The target is a bacterial protein annotated as containing a glycoside hydrolase family 57 N-terminal domain, and the sequence used may be only part of it. The site combines a helical surface with neighbouring strands and a loop, and the binder is a 123-residue nanobody.

Target sequence: MGFIKIKLKKRKDIVKFNFLYSLHQHLGWPRSDKYNPEQIYIYTTDDLFDINKKVLFRIKNWVSFDII

Starting nanobody: QVQLVESGGGLVQAGGSLRLSCAASGSTFSINAMGWYRQAPGKERELVAAILSDGFTVYADSVKGRFTISRDNAKNTVYLQMNSLKPEDTAVYYCNFINLYTRGGFINAKYYWGKGTPVTVSS

Predicted structure:
């Protein structure tokens, strides 16, 4: 188990990001930092990292964020 | 307890149109998102379209420009207008409601699924 860390450029996009990610069941468990909620840790398994990267690339069409 | 009831499916010739409806019944709750998925025989279920509570929409590339998702808040109903239908649109269409919430910092989704409405597009 590991994680992918992302940082949204706009806090207002947190709901939109979570919506877009939720359209893909069984990919992982996103967690927002309590004090910096635009920083999201997506916990997932090693076999799902490539799929998560592909989904994140698609989400960039609608939401601006950096993969850290 | 929430029940989702789809309607509007059926048999249609290529180039035709159908309008699917999905209504939530049984209780009131906060619905963050509503959507449509489809599953053709021998294929995996795929997203068709989804709409967020603020009106933001997404579409599968294969249906962009032909399908339109919308919602009627007074009726707790989501619609899918399907125009210029093709034989490859043949599938069972499922409506989906998503309730997103935060617990312990984690983003959770509770999913509600309809039973499906078959759509057949003949050539």
């Amino acid at each position: 188990m590991g994680f992918i860390k992302i940082k949204l450029k706009k806090r207002k996009d947190i709901v939109k990001f979570n919506f877009l990610y939720s359209l893909h069941q069984h990919l992982g468990w996103p967690r927002s930092d309590k004090y910096n909620p635009e920083q999201i840790y997506i916990y997932t398994t090693d076999d799902l990292f490539d799929i998560n990267k592909k989904v994140l690339f698609r989400i960039k069409n609608w939401v601006s964020f950096d993969i850290i | 307890q929430v029940q989702l009831v789809e309607s509007g499916g059926g048999l249609v010739q290529a180039g035709g149109s159908l309008r699917l409806s999905c209504a939530a019944s049984g209780s009131t709750f906060s619905i963050n998102a509503m959507g449509w998925y489809r599953q053709a025989p021998g294929k995996e279920r795929e997203l068709v379209a989804a709409i967020l509570s603020d009106g933001f929409t997404v579409y599968a590339d294969s249906v962009k420009g032909r399908f339109t998702i919308s919602r009627d808040n007074a009726k707790n109903t989501v619609y899918l207008q399907m125009n210029s239908l093709k034989p490859e649109d043949t599938a069972v269409y499922y409506c989906n409601f998503i309730n997103l919430y935060t617990r312990g910092g984690f983003i959770n989704a509770k999913y509600y699924w309809g039973k499906g409405t078959p759509v057949t597009v003949s050539s």

All structures and binding effects described here come from computation, and none is an experimental result. Residues are numbered sequentially along each chain, without an antibody numbering scheme. Each mutant is made from, and compared with, the best design so far, called the parent sequence.

## Mutant 1: Y111S

Y111S, in CDR3, is predicted to diminish binding. The tyrosine hydrogen-bonds to the backbone of target S22 and lies against target Q25, whereas serine only grazes them, probably because it is too short. The pose shifts, and binder L52 loses target V15 and F19.

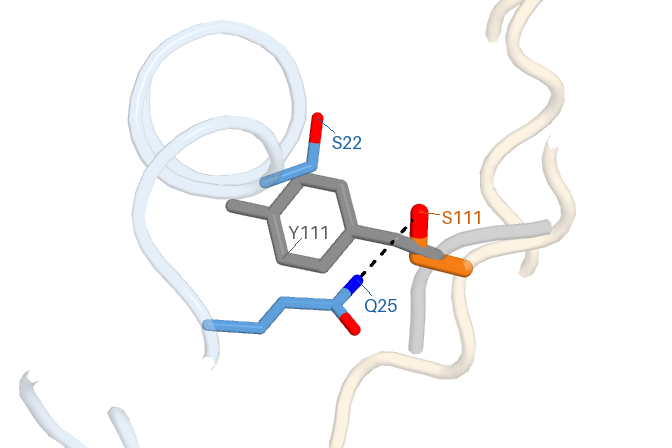
Y111S near target S22 and Q25, with the old side chain gray, the new one orange and target residues blue. Throughout, dashed lines are the polar contacts of just the one model drawn; the text goes by what most predictions agree on, which may be fewer bonds.

## Mutant 2: L52S/L100R

L52S/L100R leaves predicted binding about the same. In CDR2, S52 keeps target F19 but gives up V15. In CDR3, R100 trades packing on target N18 and F19 for hydrogen bonds to H26 and the S22 backbone, while binder G105 loses its backbone bond to target S32. Gains and losses may cancel.

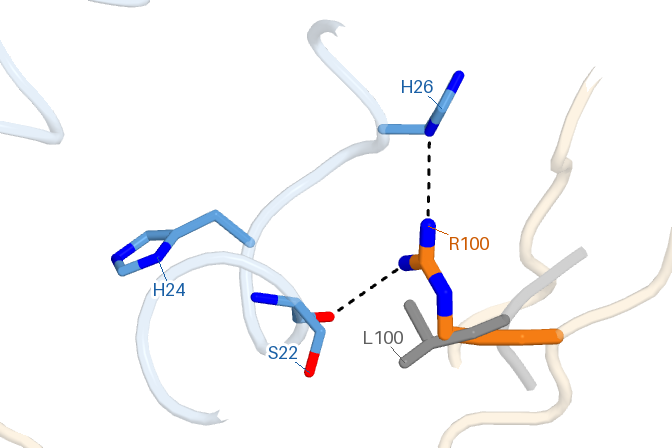
L100R with target S22, H24 and H26.

## Mutant 3: L100M

With L100M, the prediction hardly moves. Methionine rests on target N18 and F19 just as leucine does, and its similar size and nonpolar character plausibly make it an even exchange.

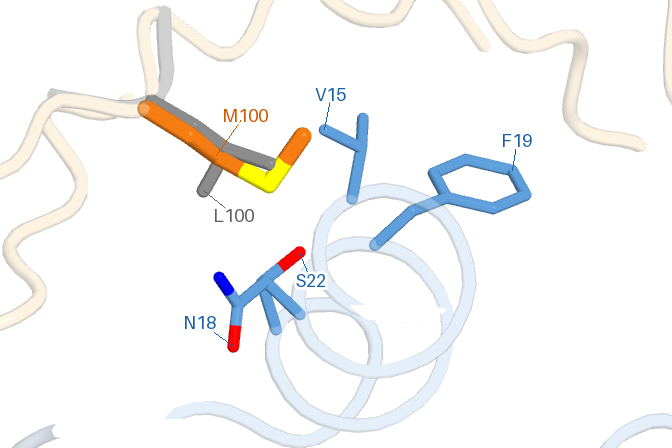
L100M beside target V15, N18, F19 and S22.

## Mutant 4: L52W

L52W comes out level in the prediction. The larger side chain keeps target V15 and exchanges F19 for K16. The pose shifts, with binder F56 leaving target F19 and L20 while framework Y37 gains F19, which may compensate.

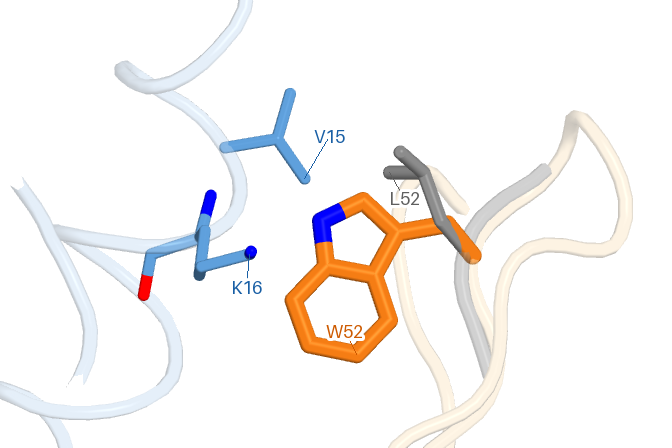
L52W with target V15 and K16.

## Mutant 5: Y111P

The Y111P mutant is predicted to bind more weakly. Proline has no hydroxyl and little reach, so the hydrogen bond to target S22 and the packing on Q25 disappear. As with serine, the pose moves, suggesting that the tyrosine helps position the nanobody.

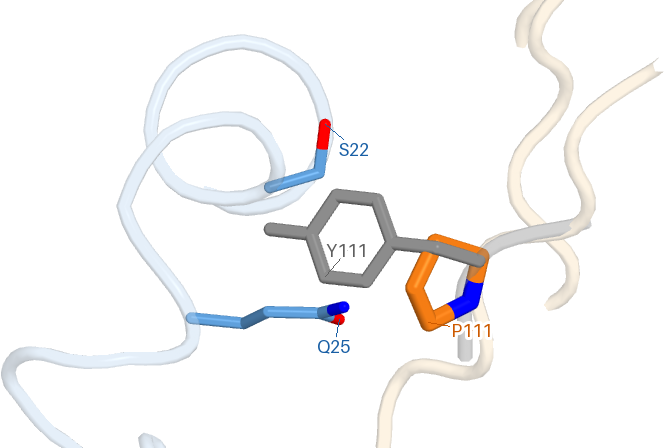
Y111P near target S22 and Q25.

## Mutant 6: I31N

I31N, in CDR1, comes out ahead in the prediction. Isoleucine has no stable contact, whereas asparagine sits against target V15. Binder V58 and I107 gain target F19 and I40, respectively, and the backbone of binder N108 bonds to target N18, although a few other contacts lapse. The benefit may lie in this wider resettling. The mutant becomes the parent sequence.

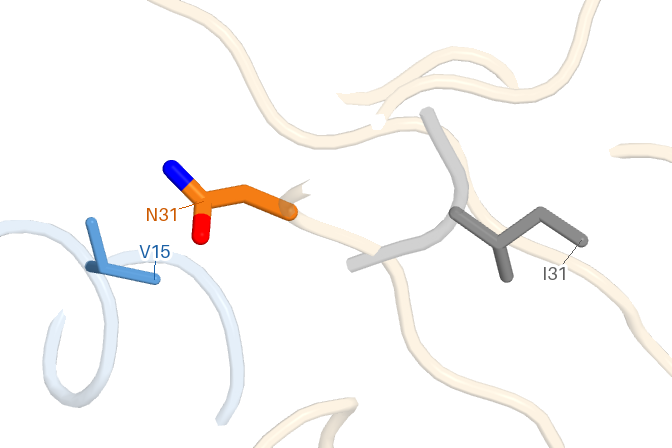
I31N beside target V15.

## Mutant 7: A109L

By the model, A109L is far less likely to bind. The CDR3 alanine lies at the fringe of target N18 and S22, and leucine presses onto N18. Two backbone hydrogen bonds are lost, from binder I107 to target P30 and from binder N108 to target N18, so the added bulk probably displaces the loop.

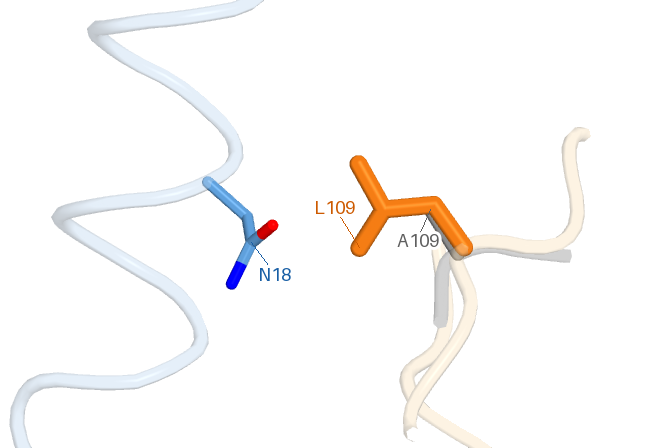
A109L next to target N18.

## Mutant 8: L100F/Y111N

L100F/Y111N falls far behind in the prediction. F100 retains target N18 and F19, but N111 keeps none of the tyrosine's contacts with target S22 and Q25. That loss fits the earlier results at position 111, though the two changes cannot be separated here.

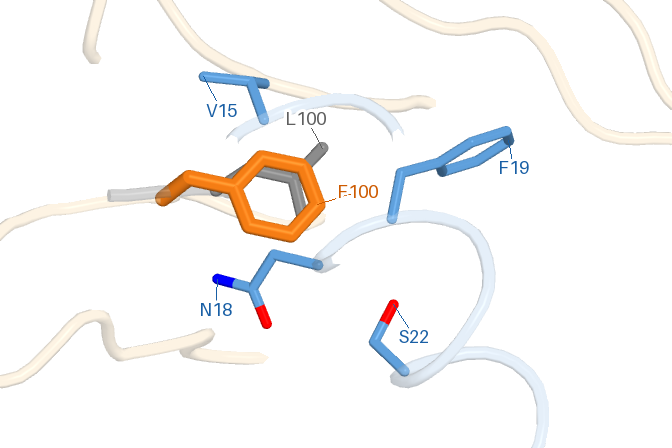
L100F with target V15, N18, F19 and S22.

## Mutant 9: I107L

I107L, in CDR3, is predicted to boost binding greatly. Both isomers pack against target I14, N18 and P30 and share a backbone hydrogen bond with P30, and leucine even gives up target I40. The contacts do not explain the gain, although branching farther from the backbone may fit this largely nonpolar patch better. The change is carried forward.

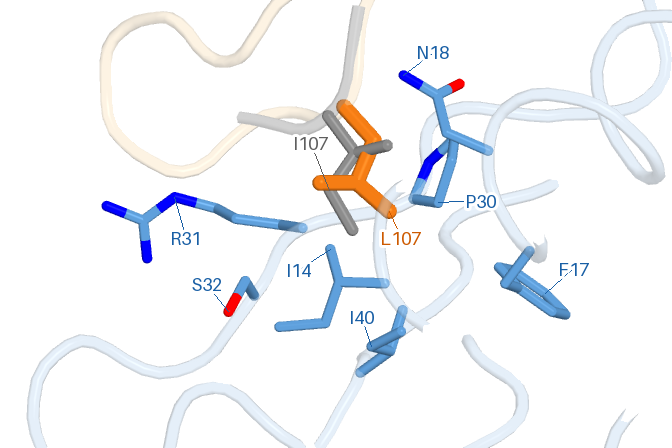
I107L among target I14, F17, N18, P30, R31, S32 and I40.

## Mutant 10: F56L/F106W

F56L/F106W is predicted to bind more tightly. In CDR2, L56 keeps target K16, F19 and W62 but releases L20. In CDR3, the broader ring of W106 adds target Y43 to W29 and R31, while binder A50 and V58 both gain target L23. Either change could be responsible, and both enter the parent sequence.

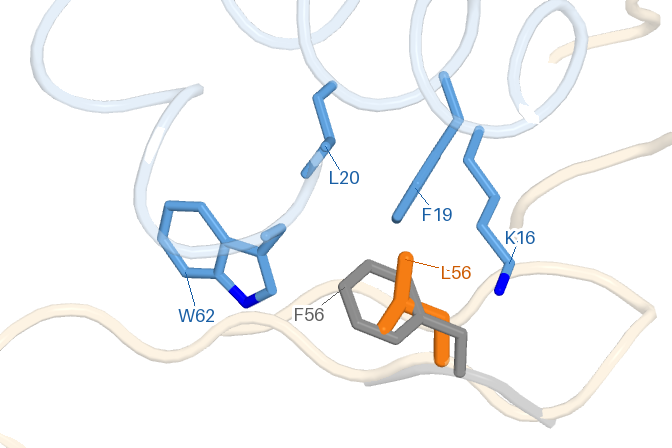
F56L with target K16, F19, L20 and W62.

## Mutant 11: Y101G

Y101G is predicted to bind much worse. This CDR3 tyrosine only brushes target N18, and glycine makes no lasting contact, too small a difference to explain the drop. Tyrosine may support the loop's shape, which flexible glycine would loosen.

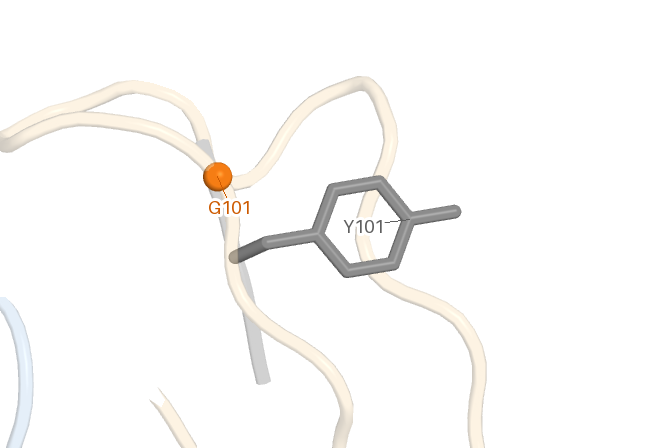
Y101G, with no target residue close enough to be drawn.

## Mutant 12: I51K

Predicted binding is essentially unchanged by I51K. Either side chain at this CDR2 position is only marginally in contact with target F19, which may be why the charge is tolerated. Binder L52 and L56 pick up target V15 and L20, respectively, without evident benefit.

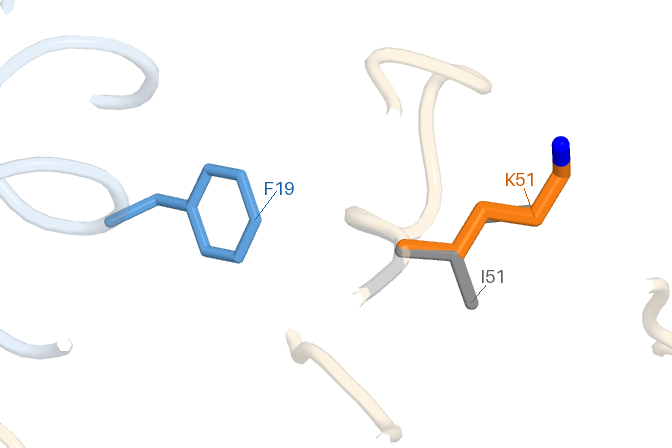
I51K near target F19.

## Mutant 13: L107S

The model makes L107S much less likely to bind. Serine keeps its contacts with target P30 and hydrogen-bonds to N18, but loses the packing on I14, N18 and R31. Binder L100 and N108 also lose target N18. A new polar bond apparently cannot replace leucine's nonpolar bulk.

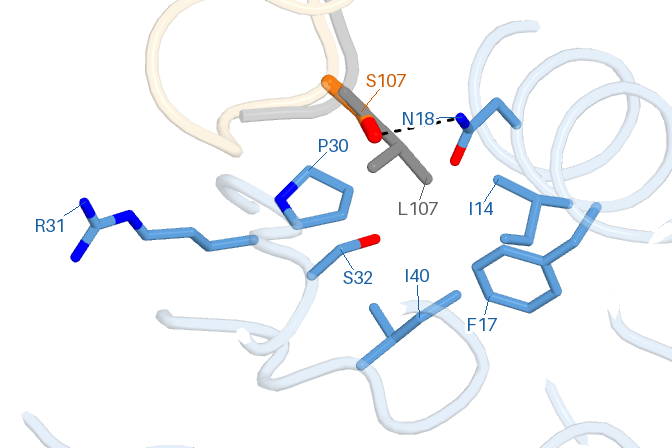
L107S amid target I14, F17, N18, P30, R31, S32 and I40.

## Mutant 14: L107M

L107M comes out behind in the prediction. Methionine preserves target I14, N18 and P30, including the backbone bond, but touches I40 in place of R31. Together with the isoleucine result, this suggests that shape matters here as well as hydrophobicity.

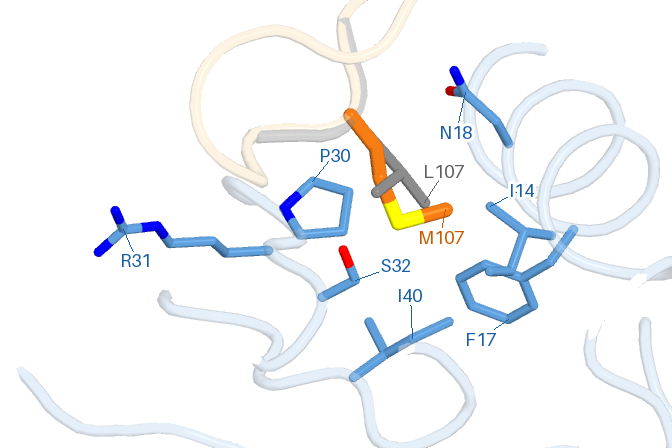
L107M with target I14, F17, N18, P30, R31, S32 and I40.

## Mutant 15: D54S

D54S makes no clear difference to predicted binding. The CDR2 aspartate only skims target K16, and serine has no persistent contact, so the opposite charges seem to contribute little.

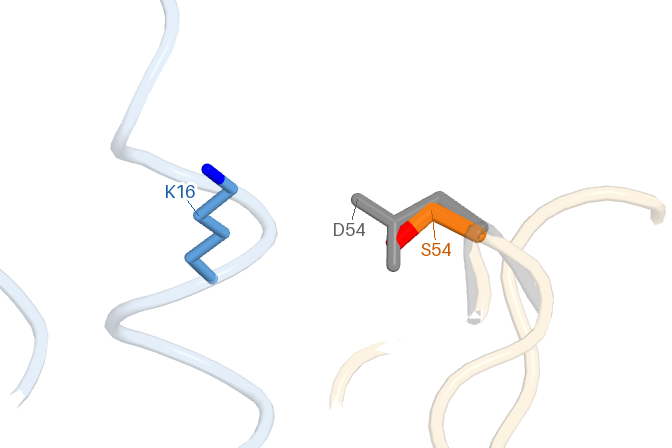
D54S near target K16.

## Mutant 16: L100R

On its own, L100R is predicted to diminish binding sharply. Leucine's packing on target N18 and F19 gives way to glancing contacts, and binder N31, L52 and V58 each lose a target partner. The arginine hydrogen bonds of mutant 2 do not form. That mutant had L52S and an earlier parent sequence, so arginine's effect appears to depend on context.

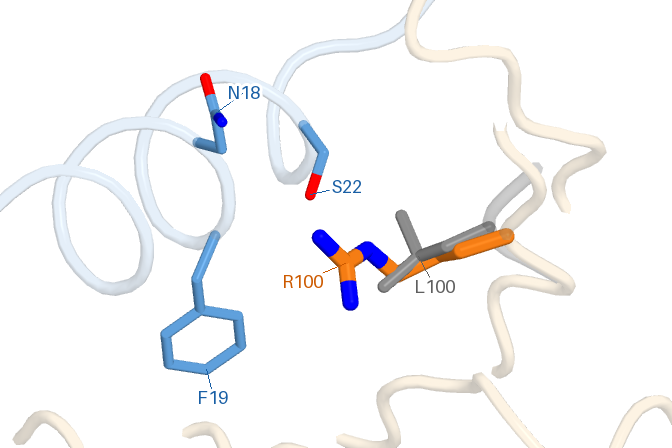
L100R beside target N18, F19 and S22.

## Mutant 17: L52F

L52F is predicted to bind far more weakly. Phenylalanine keeps leucine's contacts with target K16 and F19 and adds V15, so the contacts offer no explanation. Size alone is also an unlikely cause, since tryptophan is tolerated in the starting design.

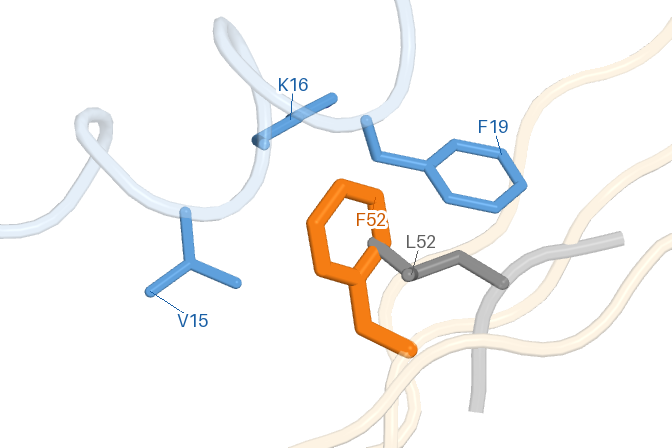
L52F with target V15, K16 and F19.

## Mutant 18: A33I/L52V

A33I/L52V comes out far behind in the prediction. In the parent sequence, A33 of CDR1 and L52 both lie against target F19, but the mutant cannot be placed reliably, so its contacts are unknown. Isoleucine may crowd F19 or valine may fit poorly, and neither change is tested alone.

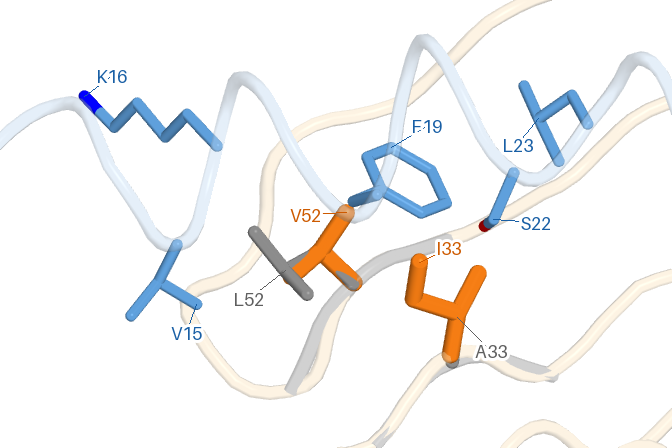
A33I/L52V laid onto the earlier design's pose, with target V15, K16, F19, S22 and L23.

## Mutant 19: L100H/N108D

L100H/N108D is predicted to bind much worse. H100 retains target N18 and F19 and adds a hydrogen bond to S22, while D108 keeps the backbone bond to N18. Binder N31 and L52 lose target V15 and K16, respectively. Placing a more polar ring or a new charge at the interface may be costly, but the cause is unresolved.

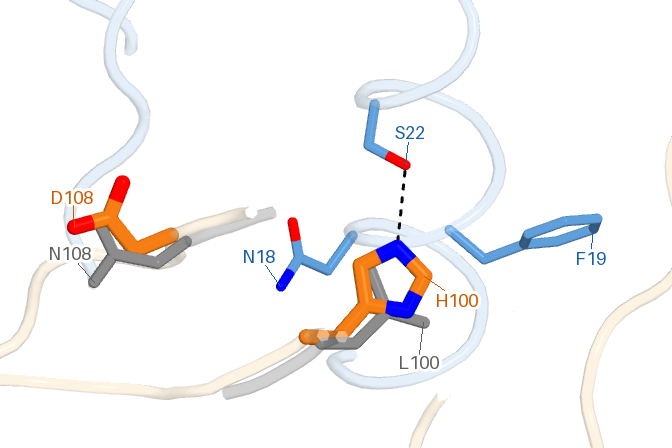
L100H/N108D with target N18, F19 and S22.

## The final design and what the target favors

The best design is mutant 10, which carries I31N/F56L/F106W/I107L. It is predicted to bind far more tightly than the starting nanobody, with a confidently modelled interface.

Final sequence: QVQLVESGGGLVQAGGSLRLSCAASGSTFSNNAMGWYRQAPGKERELVAAILSDGLTVYADSVKGRFTISRDNAKNTVYLQMNSLKPEDTAVYYCNFINLYTRGGWLNAKYYWGKGTPVTVSS

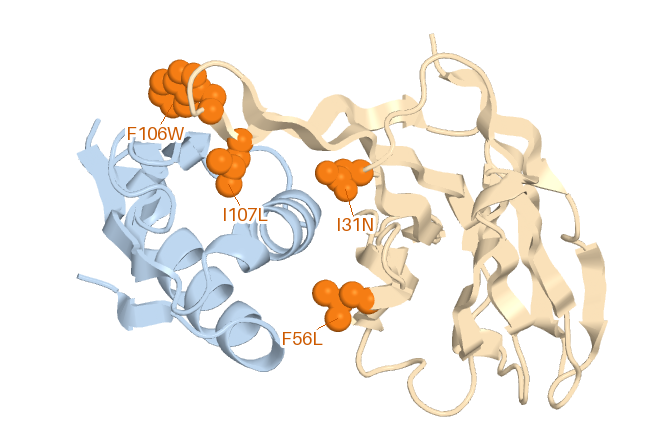
The final complex, with the target pale blue, the binder pale orange and side chains that differ from the start as orange spheres.

The predictions favor a mostly nonpolar surface around target F19, formed by binder A33, A50, L52, L56, V58 and L100, with N31 beside target V15. Leucine is the safest choice at positions 52 and 100. Methionine at 100 is neutral in the starting design, but other replacements at these two positions range from neutral to very damaging.

In CDR3, the model prefers leucine at 107, against target I14, N18 and P30, to isoleucine, methionine or serine. It also favors tyrosine at 111, which reaches target S22 and Q25. Tryptophan at 106 covers target W29, R31 and Y43, although its predicted benefit is seen only together with L56. The backbones of binder residues 104, 105, 107 and 108 hydrogen-bond to target R31, S32, P30 and N18, and keeping alanine at 109 and tyrosine at 101 may preserve that arrangement.

The predictions argue against bulk at 109, glycine at 101 and shorter side chains at 111, while the changes tried at 51 and 54 matter little. An added contact or hydrogen bond does not by itself improve predicted binding, particularly when it disturbs the packing and backbone bonds already in place.